# Nanobody variants against a lipoyl-binding domain-containing protein

The target is a lipoyl-binding domain-containing protein from Pseudomonadota.

Target sequence: MSEIELRSDVTGSVWRVLLKEGDAVDEDQSLMILESMKMEIPLAASESGRIARILVQEGDAIREGQVVAVLEV

Starting nanobody and first template, numbered sequentially: QLQLQESGPGLVKPSETLSLTCTVSGGSVSERSYFWGWIRQPPGKGLEWIGHILQNVYTRYEPSLENRVTISVDTSKNQFSLKLSSVTAADTAVYYCARSKGMGYYDHRGQGTLVTVSS

Structure prediction before any mutation:
Amino acid sequence: MSEIELRSDVTGSVWRVLLKEGDAVDEDQSLMILESMKMEIPLAASESGRIARILVQEGDAIREGQVVAVLEV
Amino acid sequence: QLQLQESGPGLVKPSETLSLTCTVSGGSVSERSYFWGWIRQPPGKGLEWIGHILQNVYTRYEPSLENRVTISVDTSKNQFSLKLSSVTAADTAVYYCARSKGMGYYDHRGQGTLVTVSS
Repeated sequence: MSEIELRSDVTGSVWRVLLKEGDAVDEDQSLMILESMKMEIPLAASESGRIARILVQEGDAIREGQVVAVLEV
Repeated sequence: QLQLQESGPGLVKPSETLSLTCTVSGGSVSERSYFWGWIRQPPGKGLEWIGHILQNVYTRYEPSLENRVTISVDTSKNQFSLKLSSVTAADTAVYYCARSKGMGYYDHRGQGTLVTVSS
């Protein structure tokens, strides 16, 4: 198995975390909602797999390019 | 072609619940990348956002309405719905259902349906 990193495309904050470590996730399924400039930006899995790690929590500041989750695929 | 069509009663009595359904055709309400939302336009006023739902589980509502609003999805009928409880004359408006990929922007909208709150 291999791991892939999911990165934020925006500088902003974590609004909601929708799934948890150990959950299965499908390609294009959102695992968290980010907020930038008052806009909701879904962060979706790039591949189907399992959430190995969630590296942020609701309310955390995040920067563009920051790794926010790790999938096992 | 994606199409959205509002349906529901055009007249609602004060204190009752306004209930509308949006039927989606040419696409699927189950598609995970879209927000499904409701907006309204009271007579003589601009558009007001009511709320939306993503993936049948994540909802966000206009703060002044959130204690009265429920948005839900019925995947078996390819529909999503609005319930607004305890209505008053201030809830009289044309109601639109809409789809968005996020970013505060709707890319498809229904034709709208007038709902009048009146005795």

All structures and effects described here are a model's predictions, unverified by experiment.

## Y58A

Binder Tyr58, in CDR2, hydrogen-bonds to target Trp15 and Glu40 and lies against both, plus Arg16, Leu18 and Ile33. With alanine, predicted binding is greatly reduced. The mutant has no reliable pose, probably because a methyl group replaces neither the ring's surface nor its hydroxyl.

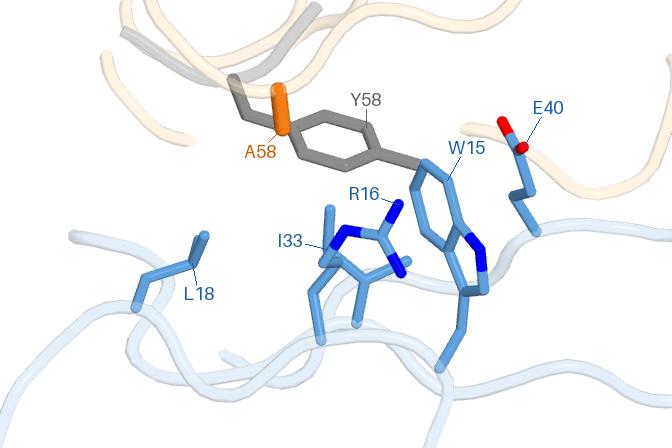
Y58A, with the old side chain gray, the new one orange, and target Trp15, Arg16, Leu18, Ile33 and Glu40 blue. These views use one predicted model apiece and draw its polar contacts as dashes; the text follows the consensus of the predictions, so the two can differ.

## G102S + M103R

In the binder's CDR3, Gly102 grazes target Glu40 and Met103 rests on target Ile41. The mutant ranks worse, and its placement is uncertain. Arginine may suit the nonpolar isoleucine poorly, or serine may restrict the loop; neither edit is tested alone.

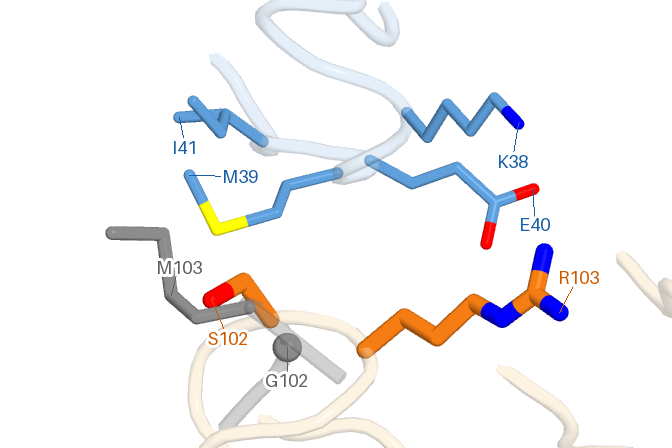
G102S + M103R beside target Lys38, Met39, Glu40 and Ile41.

## Y58K

Lysine replaces the binder tyrosine that covers target Trp15, Leu18 and Ile33. The predicted effect is strongly negative, with no dependable pose. Although lysine could pair with target Glu40, it lacks a flat face and may be repelled by target Arg16.

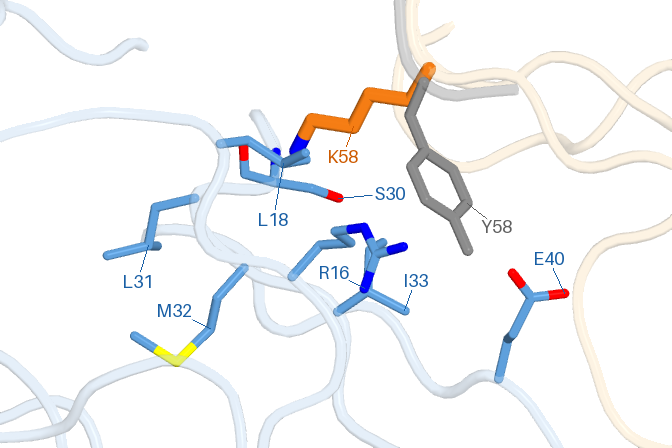
Y58K overlaid on the template's pose, with target Arg16, Leu18, Ile33 and Glu40.

## R60W

Binder Arg60, in CDR2, leans on target Trp15 and forms salt bridges with target Glu35 and Glu40. Tryptophan is predicted to diminish binding sharply. No clear binding mode emerges, plausibly because a bulky, neutral ring cannot balance those acidic side chains.

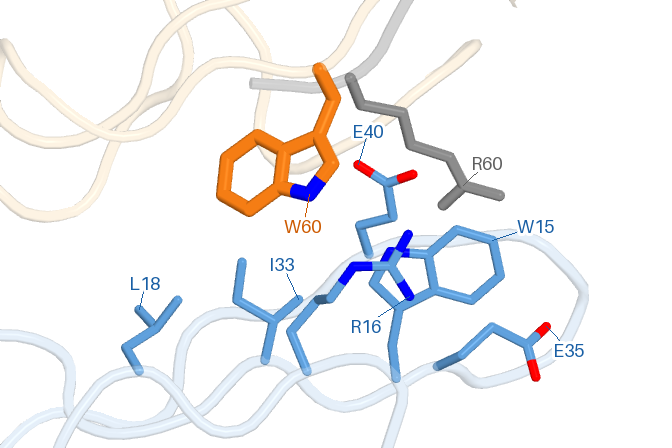
R60W near target Trp15, Glu35 and Glu40.

## Y58N + G102P

Asparagine replaces binder Tyr58 against target Trp15, and proline replaces binder Gly102 at the edge of target Glu40. The pair ranks far worse and cannot be placed reliably. Asparagine is probably too short to reproduce tyrosine's contacts, while proline may distort CDR3.

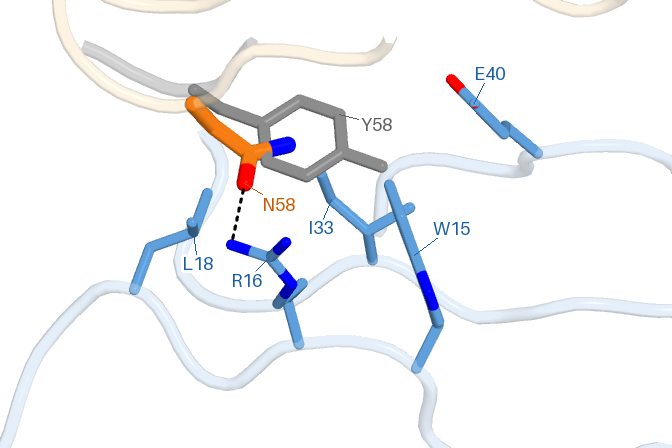
Y58N with target Trp15, Leu18, Ile33 and Glu40.

## Y58Q + M103Y

The binder trades Tyr58, a hydrogen-bond partner of target Trp15 and Glu40, for glutamine, and Met103, which touches target Ile41, for tyrosine. This is computed to be highly unfavorable. The new contacts are unresolved, but a ring added in CDR3 apparently cannot make up for one removed from CDR2.

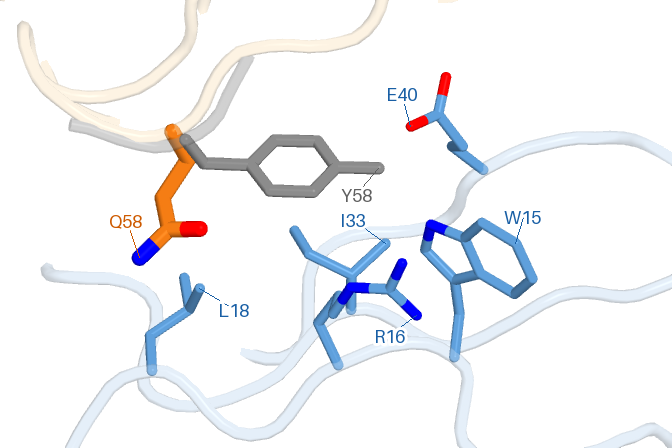
Y58Q superimposed on the template's pose, near target Trp15, Ile33 and Glu40.

## F35W + H52Y

Both edits enlarge binder rings: Phe35 in CDR1 sits on target Pro42, and His52 in CDR2 hydrogen-bonds to target Glu40. Predicted binding is much reduced, leaving no trustworthy pose. Crowding is a possible cause, though either edit could be responsible.

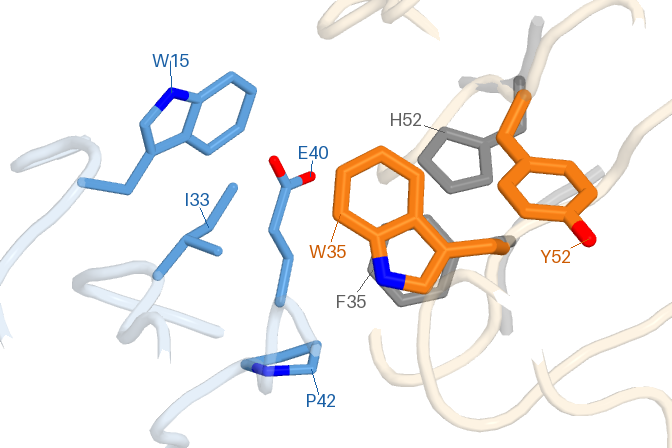
F35W + H52Y with target Trp15, Ile33, Glu40 and Pro42.

## H52R

Arginine takes the place of the binder histidine bonded to target Glu40. The mutant ranks far worse and finds no convincing position. Despite its complementary charge, arginine may be too long for a site that accommodates a compact ring.

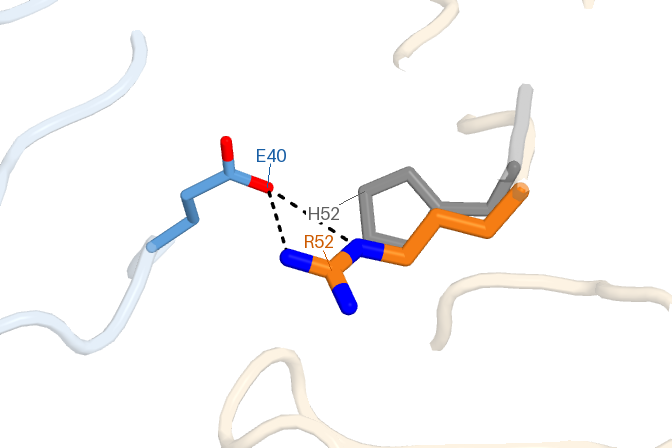
H52R and target Glu40.

## R32E + Y58D

Binder Arg32, in CDR1, forms a salt bridge with target Asp26 and touches Asp28 and Gln29 in the same loop; binder Tyr58 bonds to target Trp15 and Glu40. Making both acidic has a strongly negative predicted effect. The pose is uncertain, but each new charge could be repelled by the target's carboxylates.

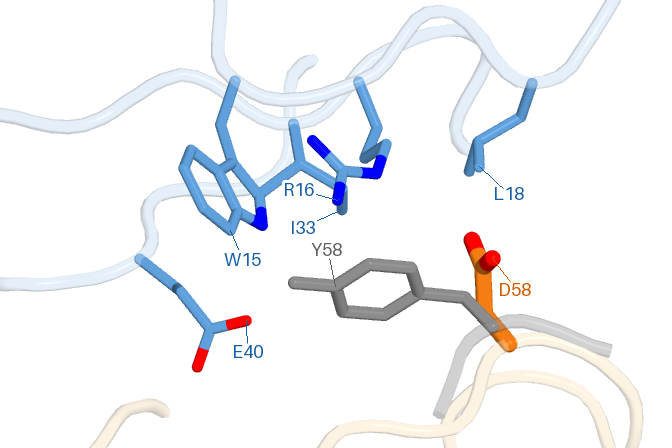
Y58D laid onto the template's pose, with target Trp15, Arg16 and Glu40.

## Y58H

Histidine puts a smaller aromatic ring where binder Tyr58 spans target Trp15, Leu18, Ile33 and Glu40. The edit is computed to be very unfavorable, with no reliable complex. Aromaticity alone seems insufficient: tyrosine's size and hydroxyl reach probably matter too.

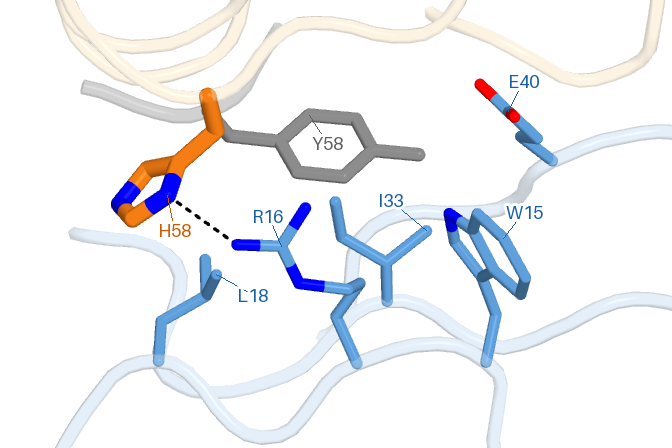
Y58H beside target Trp15, Leu18, Ile33 and Glu40.

## Q55L + Y58L

Binder Gln55, in CDR2, touches target Gln29 and hydrogen-bonds to the backbone and side chain of target Ser30. It becomes leucine, as does binder Tyr58 beside target Trp15. The mutant ranks far worse, so the starting design remains the template. Its contacts cannot be assigned, but leucine side chains form no hydrogen bonds, a likely cost at both sites.

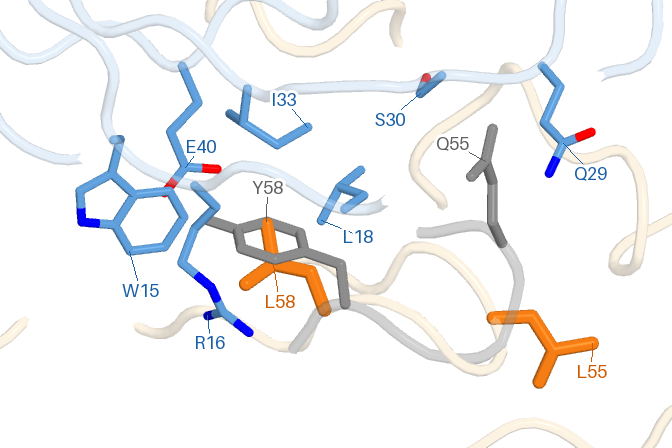
Q55L + Y58L with target Trp15, Gln29, Ser30 and Glu40.

## Q55E

Glutamate keeps the shape of binder Gln55 while adding charge beside target Gln29 and Ser30. Predicted binding is improved, and this mutant becomes the template.

Binder Glu55 retains the glutamine's contacts. Elsewhere, binder Ser33 gains hydrogen bonds to target Ser30 and the backbone of target Asp28, while binder Leu54 shifts from target Pro42 to Ile33. The carboxylate may be a better hydrogen-bond acceptor, or may help the neighboring loops settle.

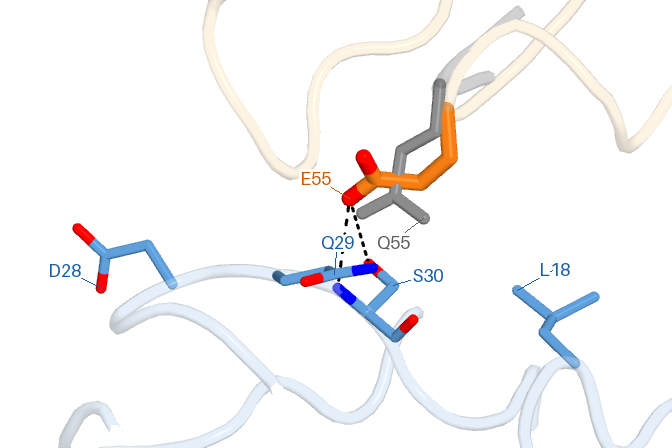
Q55E near target Leu18, Asp28, Gln29 and Ser30.

## R32Y

In this template, binder Arg32 pairs with target Asp26, touches target Asp28 and Gln29, and hydrogen-bonds to the latter. Tyrosine is predicted to boost binding and is carried forward.

Binder Tyr32 hydrogen-bonds to target Asp26 and lies along the same loop residues, while binder Leu54 regains target Pro42. The ring's broad, rigid surface may outweigh the lost salt bridge.

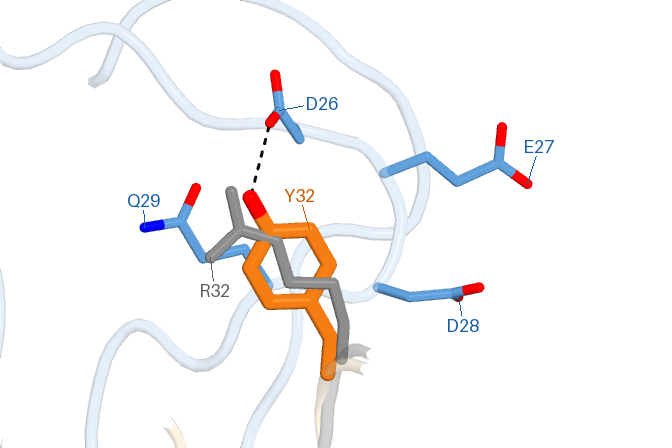
R32Y with target Asp26, Glu27, Asp28 and Gln29.

## S33T

Binder Ser33, in CDR1, hydrogen-bonds to the backbone of target Asp28. Threonine ranks worse and is not kept. It only brushes that aspartate, perhaps because its extra methyl group turns the hydroxyl away or crowds the loop.

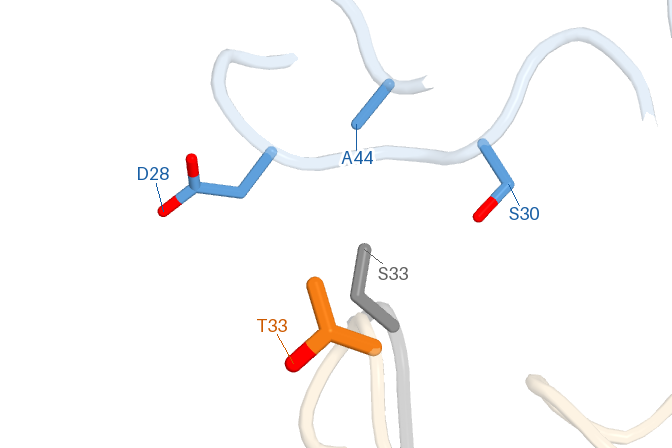
S33T near target Asp28, Ser30 and Ala44.

## K101W

Binder Lys101, in CDR3, makes only glancing contact with target Pro42. With tryptophan, predicted binding is greatly reduced, and the template stands. The new ring has no consistent target contact, so the contacts do not explain a loss this large.

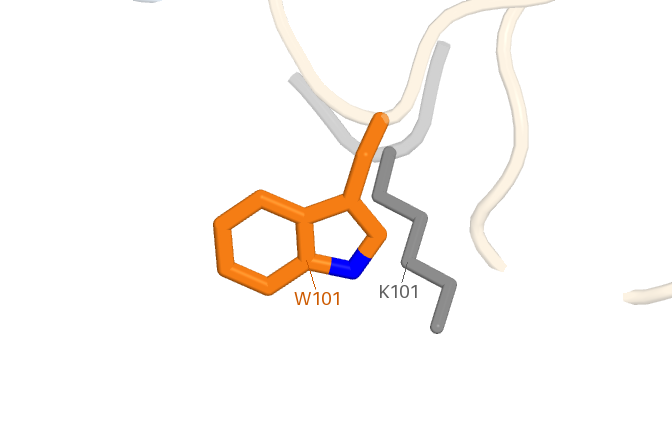
K101W, with no target residue near enough to draw.

## S33G + F35Y

Glycine replaces binder Ser33, bonded to the backbone of target Asp28, and tyrosine replaces binder Phe35, which rests against target Glu40 and Pro42. The predicted effect is positive, and both edits join the template.

Binder Gly33 makes no lasting target contact. Binder Tyr35 preserves the ring's packing and adds a hydrogen bond to target Glu40, while binder Arg60 loses its packing against that glutamate but keeps the salt bridge. The new bond is a plausible source of the gain, though glycine's flexibility could also contribute; the edits are not separated.

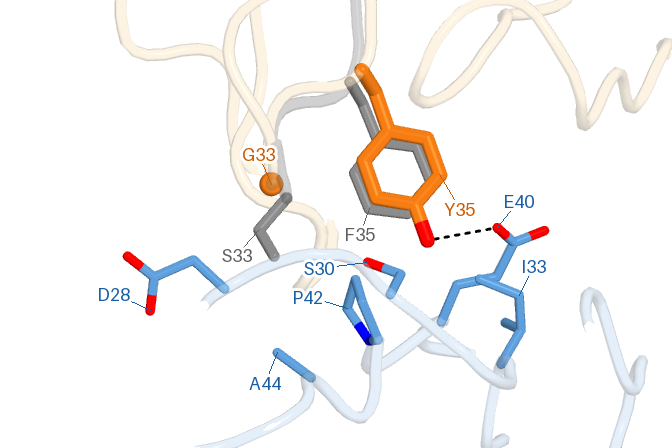
S33G + F35Y with target Asp28, Ser30, Glu40 and Pro42.

## R32Y + S33G + F35Y + Q55E

The best design of the series carries these edits, ranks far better than the start and has a confidently predicted interface.

Final sequence: QLQLQESGPGLVKPSETLSLTCTVSGGSVSEYGYYWGWIRQPPGKGLEWIGHILENVYTRYEPSLENRVTISVDTSKNQFSLKLSSVTAADTAVYYCARSKGMGYYDHRGQGTLVTVSS

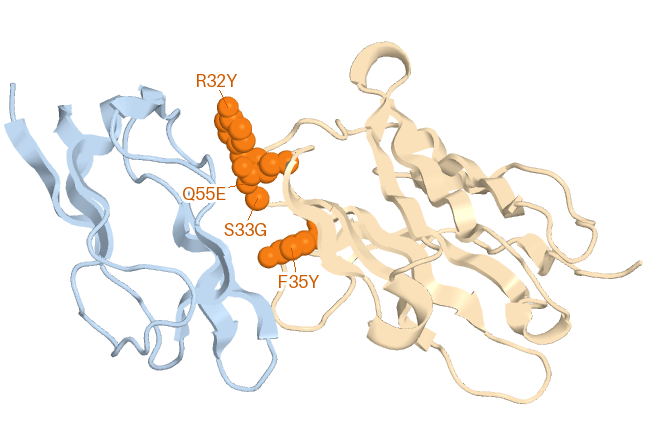
The final complex, with the target pale blue, the binder pale orange and side chains that differ from the start as orange spheres.

## What the predictions favor

The modelled interface centers on target Glu40 and the nearby Trp15 and Ile33. Binder Tyr35, His52 and Tyr58 hydrogen-bond to that glutamate, and binder Met103 meets it backbone to backbone. The predictions favor tyrosine at binder position 58, a compact polar ring at 52, and arginine at 60 to pair with target Glu35 and Glu40. Binder Leu54 adds nonpolar contact with target Ile33 and Pro42, though no alternative is tested.

Along the target loop from Asp26 to Ser30, they favor a hydrogen-bonding aromatic at binder position 32 and a carboxylate at 55. Binder Gly33 and Tyr35 are supported only as a pair.

They argue against replacing binder Tyr58, since every mutant lacking it ranks far worse. Also disfavored in the binder are arginine at 52, tryptophan at 60 or 101, threonine at 33, and the combinations F35W + H52Y and G102S + M103R.